Engineer: The target is UPF0311 protein Csal_0281, a bacterial protein, and the binder is an 88-residue minibinder.

Target sequence: MTRDPLPSPPTSTFIARLAIHVDPPLELGEDARGKRRFIAITGGRVSGERLDGVVLPGGGDWQTVRPDGVADLHARYFLETDSGDRIEVENVGFRHGPADVMQRLQRGEPVAPESYYFLTTPRFFTTSPAYAWLTRTIFLGKAERTRDSVLIDLYAVS

Starting binder sequence: MSERVKRLKELGEKELEALYELMREEGSESLIKVVEDFIESAANKPESRSGRAYLEHLKKSKSPVYQEMYRVLSAIREAAKKILEEER

Predicted structure:
């Protein structure tokens, strides 16, 4: 017996790809709460039909790698669009997977994105009328980590 | 894929293949998607504010991958500018 959701299940639509360029982690130490680290964001790009621009330098990701191996992610940064509009981003999420996969990621080895979990729930703030729709939409980020960057495919949920 | 994107990729074919091989060797293969996105954008708006800003970011980097991206994407952007000027 299967229950039908109320309302109908949400759907998602691809909006844009974020390419976020990062420095090596600043390691802040480890205690019973986990390993704390900061990842500075040096720049990047956002590419999409309704959202095209750059990632401004100066943001970062405050991460805790929990004792259970889950990386708890909290990034803050800004986008600037082709029109010069500024958008603030707060993006939280989780990254985790089998221990051997996560160790390969840590060593900077190529890893199939499908072999680990990396999802986020970004939020946006802007006073631009052209981008106000970002402030009233739920988004999901499907992400992958490379040596020098984080790629995030941004989906709008409806 | 637009005809302009196809033409740009053909003009830069050897340079793009070398860049992509470098990305695979450096564990940055997913950056190929970023290169492809840039080419799509540059084909129609080679002089966009965001395109210029991104190239400046790449230029400042010490990363061999980002430096090679800068070199290849700058050349593609210039080719796109010329194509659009000819189409006027």
């Amino acid at each position: 017996m299967t229950r039908d959701p109320l309302p109908s299940p949400p759907t998602s639509t691809f909006i844009a790809r974020l390419a976020i360029h990062v420095d090596p982690p600043l390691e802040l130490g480890e205690d019973a709460r986990g390993k704390r680290r900061f990842i500075a964001i040096t720049g990047g790009r956002v590419s999409g039909e309704r959202l095209d621009g750059v990632v401004l330098p100066g943001g970062g990701d405050w991460q805790t790698v929990r004792p259970d191996g889950v990386a708890d992610l909290h990034a803050r940064y800004f986008l600037e669009t082709d029109s010069g509009d500024r958008i603030e981003v707060e993006n939280v999420g989780f990254r985790h997977g089998p221990a051997d996969v996560m160790q390969r990621l840590q060593r900077g080895e190529p890893v199939a994105p499908e072999s680990y979990y990396f999802l986020t729930t970004p939020r946006f703030f802007t006073t631009s009328p052209a981008y106000a729709w970002l402030t009233r939409t739920i988004f999901l980020g499907k992400a992958e980590r490379t040596r020098d960057s984080v790629l995030i495919d941004l989906y709008a949920v409806s | 894929m637009s005809e302009r994107v196809k033409r740009l990729k053909e003009l830069g074919e050897k340079e793009l293949e070398a860049l992509y091989e470098l990305m695979r060797e450096e564990g940055s293969e997913s950056l190929i998607k970023v290169v492809e996105d840039f080419i799509e954008s540059a084909a129609n708006k080679p002089e966009s504010r965001s395109g210029r800003a991104y190239l400046e970011h790449l230029k400042k980097s010490k990363s061999p991958v980002y430096q090679e991206m800068y070199r290849v994407l700058s050349a593609i952007r210039e080719a796109a500018k010329k194509i659009l000027e000819e189409e006027r």

Where does this binder sit, and what holds it there?

Analyst: It lies across a strand-rich face of the target, with loops at the edges. These effects are read from computed structures, judged at the binding interface; nothing here is measured. Helices 2 and 3 of the binder do most of the work. Binder Glu26, Asp37 and Arg49 form salt bridges with the target's Arg147, Arg17 and Glu80, and binder Lys33 forms one with the target's Glu144. Binder Tyr54 and Tyr66 both reach the target's His21, and binder Ser50 hydrogen-bonds to the target's Asp82. This starting design is the first parent.

Engineer: Up, down or flat: predicted binding after L31S/V34F/S50Y/A53V, two replacements in helix 2 and two in helix 3?

Analyst: Down, by a large predicted margin, so the parent stays. In the parent, Val34 rests on the target's Ala19, Ala53 on Val54, and Ser50 sits against Gly53 while bonding to Asp82. Leu31 makes only loose contact near Ser149 and Leu151. The model can't place this mutant reliably, so there are no new contacts to compare. Three of the replacements add bulk where the parent has small side chains, and crowding is a plausible cause, but the mutant doesn't show which one matters.

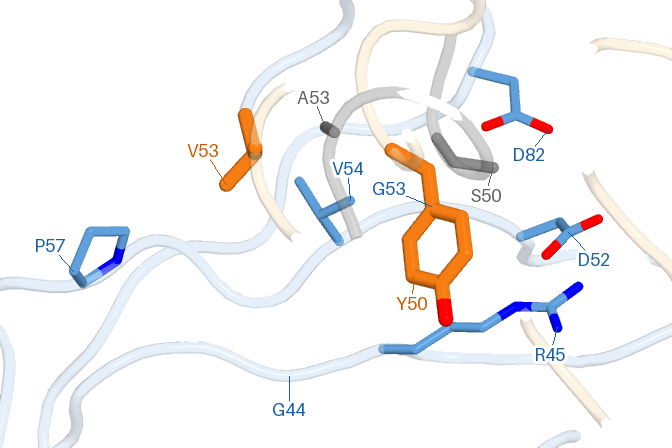
Close-up of S50Y and A53V near the target's Gly53, Val54 and Asp82, with old side chains gray, new ones orange and target residues blue. Dashes in these pictures mark polar contacts in a single prediction; some don't hold up in repeat predictions, and the text doesn't count them.

Engineer: Assess whether S28N, at the start of helix 2, damages predicted binding to the target.

Analyst: It doesn't; predicted binding improves, and S28N is carried forward. Ser28 only grazes the target's Thr146. Asn28 hydrogen-bonds through its side chain to Thr146 and Asp148, and to the backbone of Arg147 and Asp148. Next to it, binder Gly27 gains a backbone hydrogen bond with Arg147, while Tyr66 loses its bond to His21. The likely reason is that the amide of asparagine offers more hydrogen-bonding groups to a polar stretch of the target.

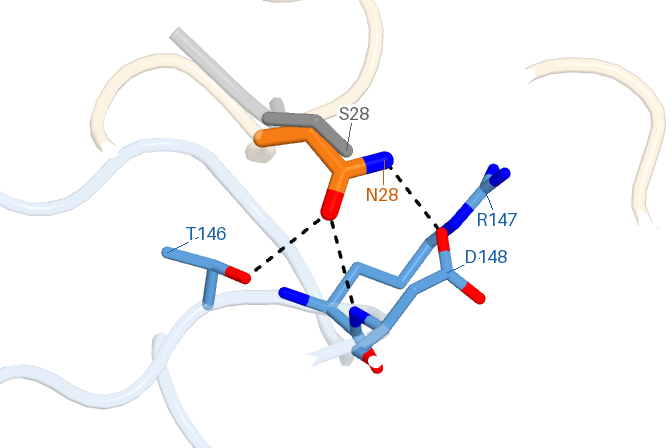
Close-up of S28N beside the target's Thr146, Arg147 and Asp148.

Engineer: Does Y54R, in the middle of helix 3, strengthen the predicted binding of the binder to the target?

Analyst: No, predicted binding gets much weaker, and the parent is kept. Tyr54 hydrogen-bonds to the target's His21 and lies against His21, Gly44 and Arg45. With arginine there, the model finds no dependable placement. Arginine brings a positive charge close to the target's Arg45 and gives up the aromatic ring, which probably explains the loss.

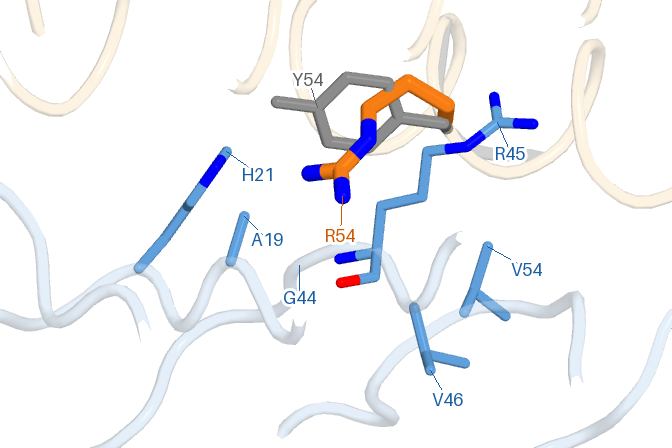
Close-up of Y54R, laid onto the earlier design's pose, near the target's His21, Gly44 and Arg45.

Engineer: Should I prioritize K33L, in helix 2, when choosing which binders to make?

Analyst: Yes, prioritize it; predicted binding rises, and K33L joins the parent. Lys33 touches the target's Arg17 and forms a salt bridge with Glu144. Leu33 keeps the contact with Arg17 but loses the salt bridge, so the gain comes despite a lost interaction. One inference is that removing a positive charge beside Arg17 more than repays it.

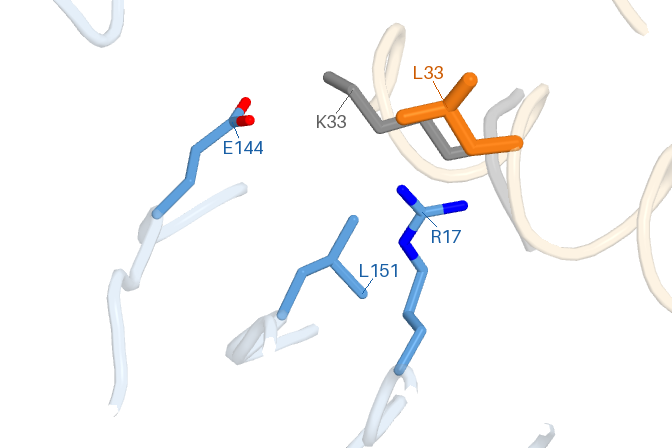
Close-up of K33L near the target's Arg17, Glu144 and Leu151.

Engineer: Up, down or flat: predicted binding after E26A, at the end of helix 1?

Analyst: Down, plainly, in the prediction, and the parent doesn't change. Glu26 makes a salt bridge with the target's Arg147. Ala26 keeps only a hydrogen bond from its own backbone to that residue. The neighboring Asn28 also loses its contacts with Asp148. The likely cause is the loss of a negative charge facing a positive one.

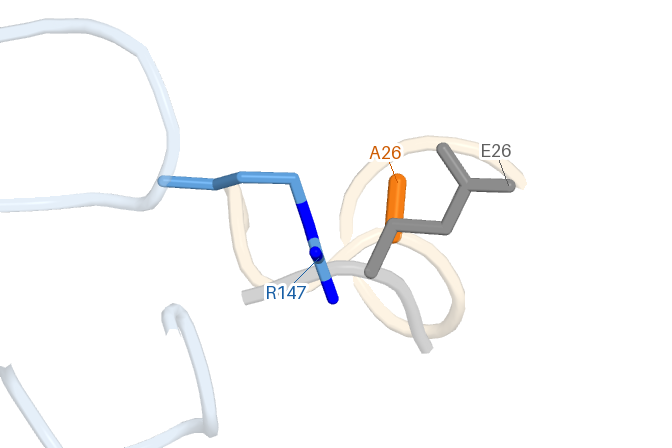
Close-up of E26A beside the target's Arg147.

Engineer: Assess whether G12A/H57M/Y66F/R88Q damages predicted binding. That is one replacement each in helices 1, 3 and 4, and one in the loop at the end of the chain.

Analyst: It doesn't; predicted binding improves, and all four replacements are carried forward. In the current parent, His57 touches the target's Val54. Met57 reaches Gly43, Val54 and Leu56. Phe66 stays against His21 and Asp148 but loses the side-chain hydrogen bond that Tyr66 makes to the backbone of Asp148. Positions 12 and 88 have no steady contact with the target before or after. Methionine's wider nonpolar contact may contribute, but the four arrive together, so the gain can't be assigned to any of them.

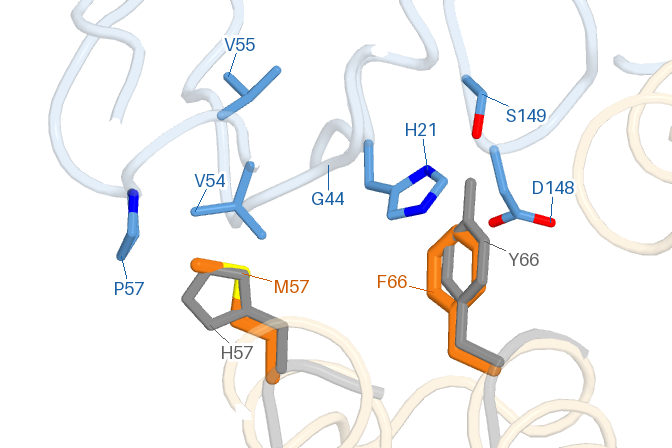
Close-up of H57M and Y66F near the target's His21, Val54 and Asp148.

Engineer: Does L31Q/L33P/Y54F/F66Y strengthen predicted binding? The first two are in helix 2, the others in helices 3 and 4.

Analyst: No, predicted binding gets much weaker, and the parent stands. There, Leu33 lies on the target's Arg17, Tyr54 bonds to His21, and Phe66 sits against His21 and Asp148, while Leu31 makes only light contact. The mutant has no trustworthy placement. Proline tends to disrupt a helix, so L33P is a reasonable suspect, but nothing here separates it from the other three.

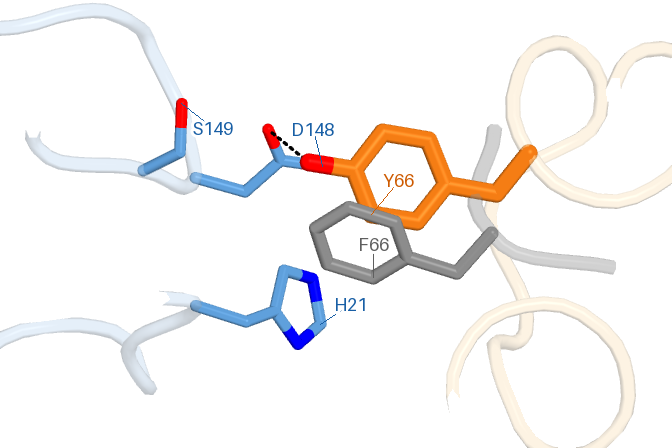
Close-up of F66Y near the target's His21, Asp148 and Ser149.

Engineer: Should I prioritize S50T, near the start of helix 3?

Analyst: No particular reason; predicted binding is essentially unchanged, and serine stays in the parent. Thr50 keeps the hydrogen bonds to the target's Asp82 and the contact with Gly53, and adds contacts with Val54 and Thr81. Elsewhere, Ser41 loses its bond to Arg45 and Ala53 its contact with Val54. Threonine is only slightly larger and keeps the hydroxyl, which fits a flat result.

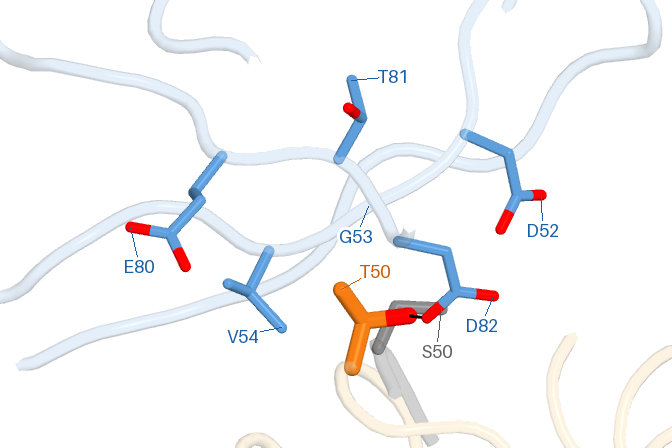
Close-up of S50T near the target's Gly53, Val54, Thr81 and Asp82.

Engineer: Up, down or flat: predicted binding after N28Q/L31Q/E40A/N44K, all in helix 2?

Analyst: Down, plainly, by prediction, so the parent is retained. Asn28 holds the target's Thr146 and Asp148 and the backbone of Arg147 and Asp148; Gln28 keeps just one hydrogen bond, to Asp148. Gln31 gains a bond to Ser149, while positions 40 and 44 touch nothing steadily in either version. Glutamine has the same amide on a longer side chain, which may suit this spot less well, though the other replacements blur that reading.

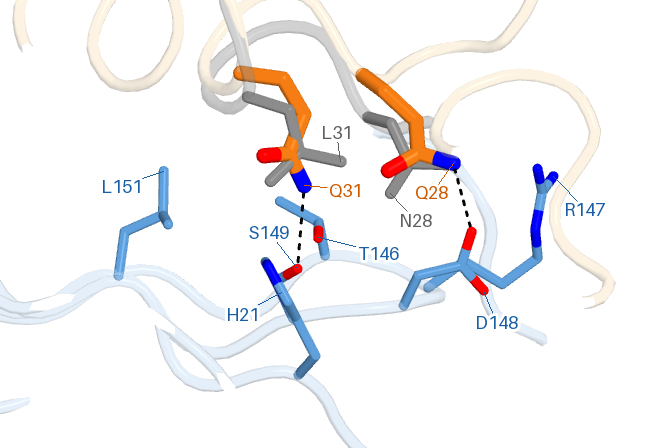
Close-up of N28Q and L31Q near the target's Thr146, Asp148 and Ser149.

Engineer: Assess whether Y54L, in helix 3, damages predicted binding.

Analyst: It does; predicted binding suffers badly, and the parent keeps Tyr54. That tyrosine bonds to the target's His21 and covers Gly44 and Arg45, and the leucine mutant can't be placed with confidence. Leucine is nonpolar but has neither ring nor hydroxyl, so greasiness alone doesn't seem to be enough here.

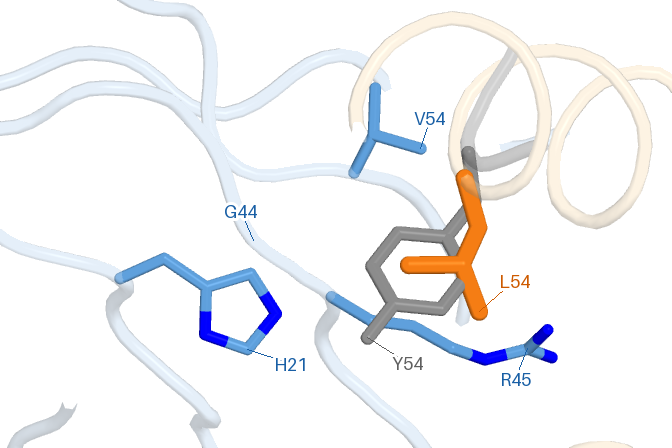
Close-up of Y54L, laid onto the earlier design's pose, near the target's His21, Gly44 and Arg45.

Engineer: Does L33M/F38A/S50D/S63K strengthen predicted binding? Positions 33 and 38 are in helix 2, 50 is in helix 3, and 63 is in a loop.

Analyst: No, predicted binding gets much weaker, and none of the four is kept. In the parent, Leu33 meets the target's Arg17, Phe38 lies on Arg45, Ser50 bonds to Asp82, and Ser63 is only loosely near Asp148. The mutant's placement is unreliable. S50D sets a negative charge near the target's Asp82, a likely source of repulsion, but its share of the loss isn't isolated.

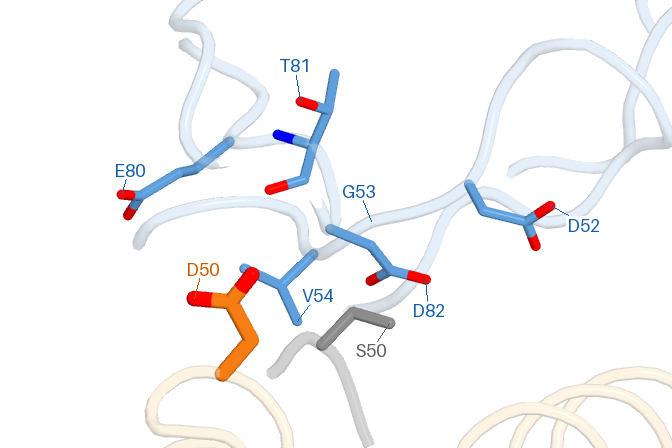
Close-up of S50D near the target's Gly53, Thr81 and Asp82.

Engineer: Should I prioritize F66I, in helix 4?

Analyst: No particular reason; predicted binding is about the same, and Phe66 stays. Ile66 still rests against the target's His21 and Asp148. Small contacts shift elsewhere: Ser63 gains a hydrogen bond to Asp148, while Val65 loses its contact there. Both side chains are bulky and nonpolar, which suggests that the aromatic ring isn't essential at this position.

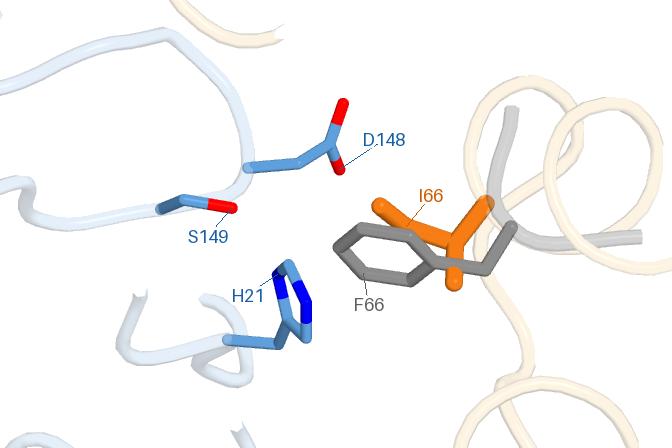
Close-up of F66I near the target's His21, Asp148 and Ser149.

Engineer: Up, down or flat: predicted binding after N28L, in helix 2?

Analyst: Down, and by a large predicted margin; the parent keeps Asn28. Leu28 still touches the target's Arg147 and Asp148, but every side-chain hydrogen bond is gone, along with Gly27's backbone bond to Arg147. Leucine's side chain can't hydrogen-bond, which probably accounts for much of the drop.

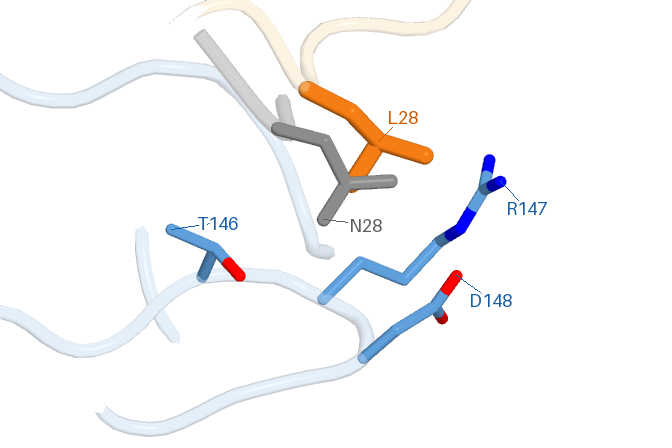
Close-up of N28L near the target's Thr146, Arg147 and Asp148.

Engineer: Assess whether E26D, in helix 1, damages predicted binding.

Analyst: It doesn't; predicted binding is stable, and Glu26 remains in the parent. The outcome is surprising from contacts alone: Asp26 loses the salt bridge and the backbone hydrogen bond to the target's Arg147, and its charge sits close to the like-charged Asp148. Aspartate does keep a negative charge in the area, unlike alanine, and that may be why it is tolerated.

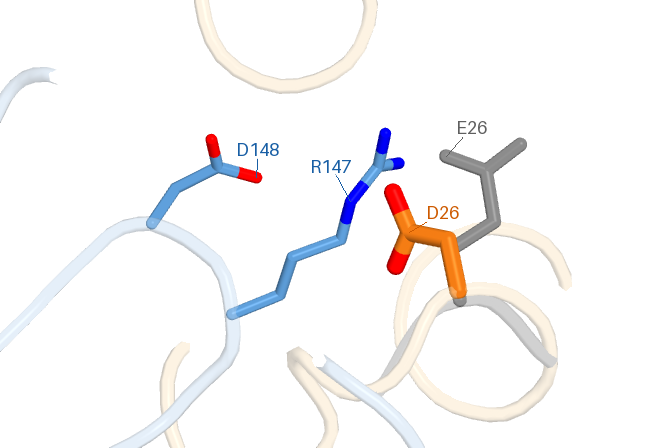
Close-up of E26D near the target's Arg147 and Asp148.

Engineer: Does S30T/R49K/S50R/G51I strengthen predicted binding? The first is in helix 2, the rest in helix 3.

Analyst: No, predicted binding gets much weaker, and the parent is unchanged. In it, Ser30 bonds to the target's Glu144, Arg49 forms a salt bridge with Glu80, and Ser50 bonds to Asp82; Gly51 has no steady contact. The mutant can't be placed reliably. Arginine's charge should suit Asp82, so charge doesn't explain the loss. Added bulk at positions 50 and 51 might, but the replacements aren't separated.

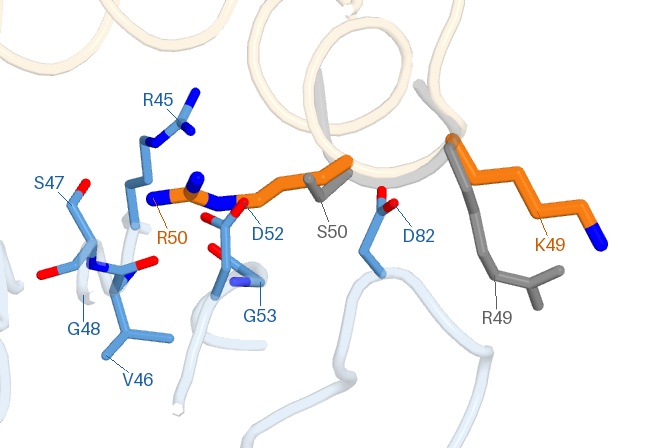
Close-up of S50R and R49K, laid onto the earlier design's pose, near the target's Ser47, Gly53 and Asp82.

Engineer: Which design comes out best overall?

Analyst: The parent that carries S28N, K33L, G12A, H57M, Y66F and R88Q. Its predicted binding is far better than that of the starting design.

Final binder sequence: MSERVKRLKELAEKELEALYELMREEGNESLILVVEDFIESAANKPESRSGRAYLEMLKKSKSPVFQEMYRVLSAIREAAKKILEEEQ

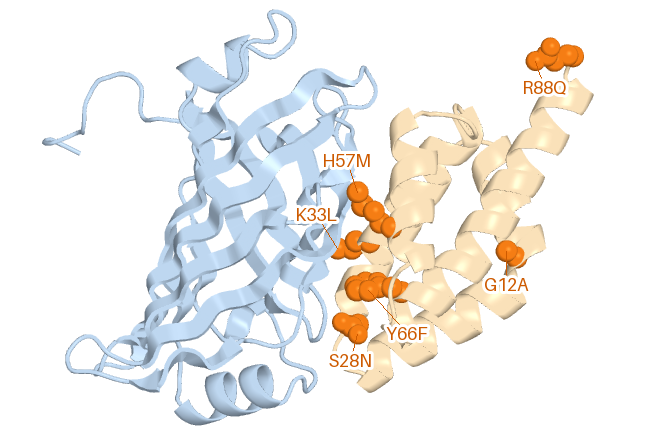
The whole final complex, with the target pale blue, the binder pale orange and the side chains that differ from the start shown as orange spheres.

Engineer: So what does this target want from a binder?

Analyst: The predictions favor a polar side chain of the right length at position 28, facing the target's Thr146, Arg147 and Asp148. Asparagine does better than serine, and leucine does badly; glutamine also looks worse, though it was tried only in company. Position 26 favors a negative charge near Arg147: aspartate matches glutamate, alanine doesn't.

Position 54 favors tyrosine against His21, Gly44 and Arg45, since arginine and leucine each fail alone; phenylalanine is unresolved. Position 50 favors a small hydroxyl side chain beside Asp82. Serine and threonine are equivalent, while tyrosine, aspartate and arginine appear only in mutants that fail as a group.

Position 33 favors leucine over lysine beside Arg17, and proline is a risk within that helix. Position 66 accepts phenylalanine or isoleucine against His21 and Asp148. Methionine at 57 is promising but not isolated. Above all, the predictions advise against giving up hydrogen bonds around Asp148 for greasy contact, or disturbing Tyr54.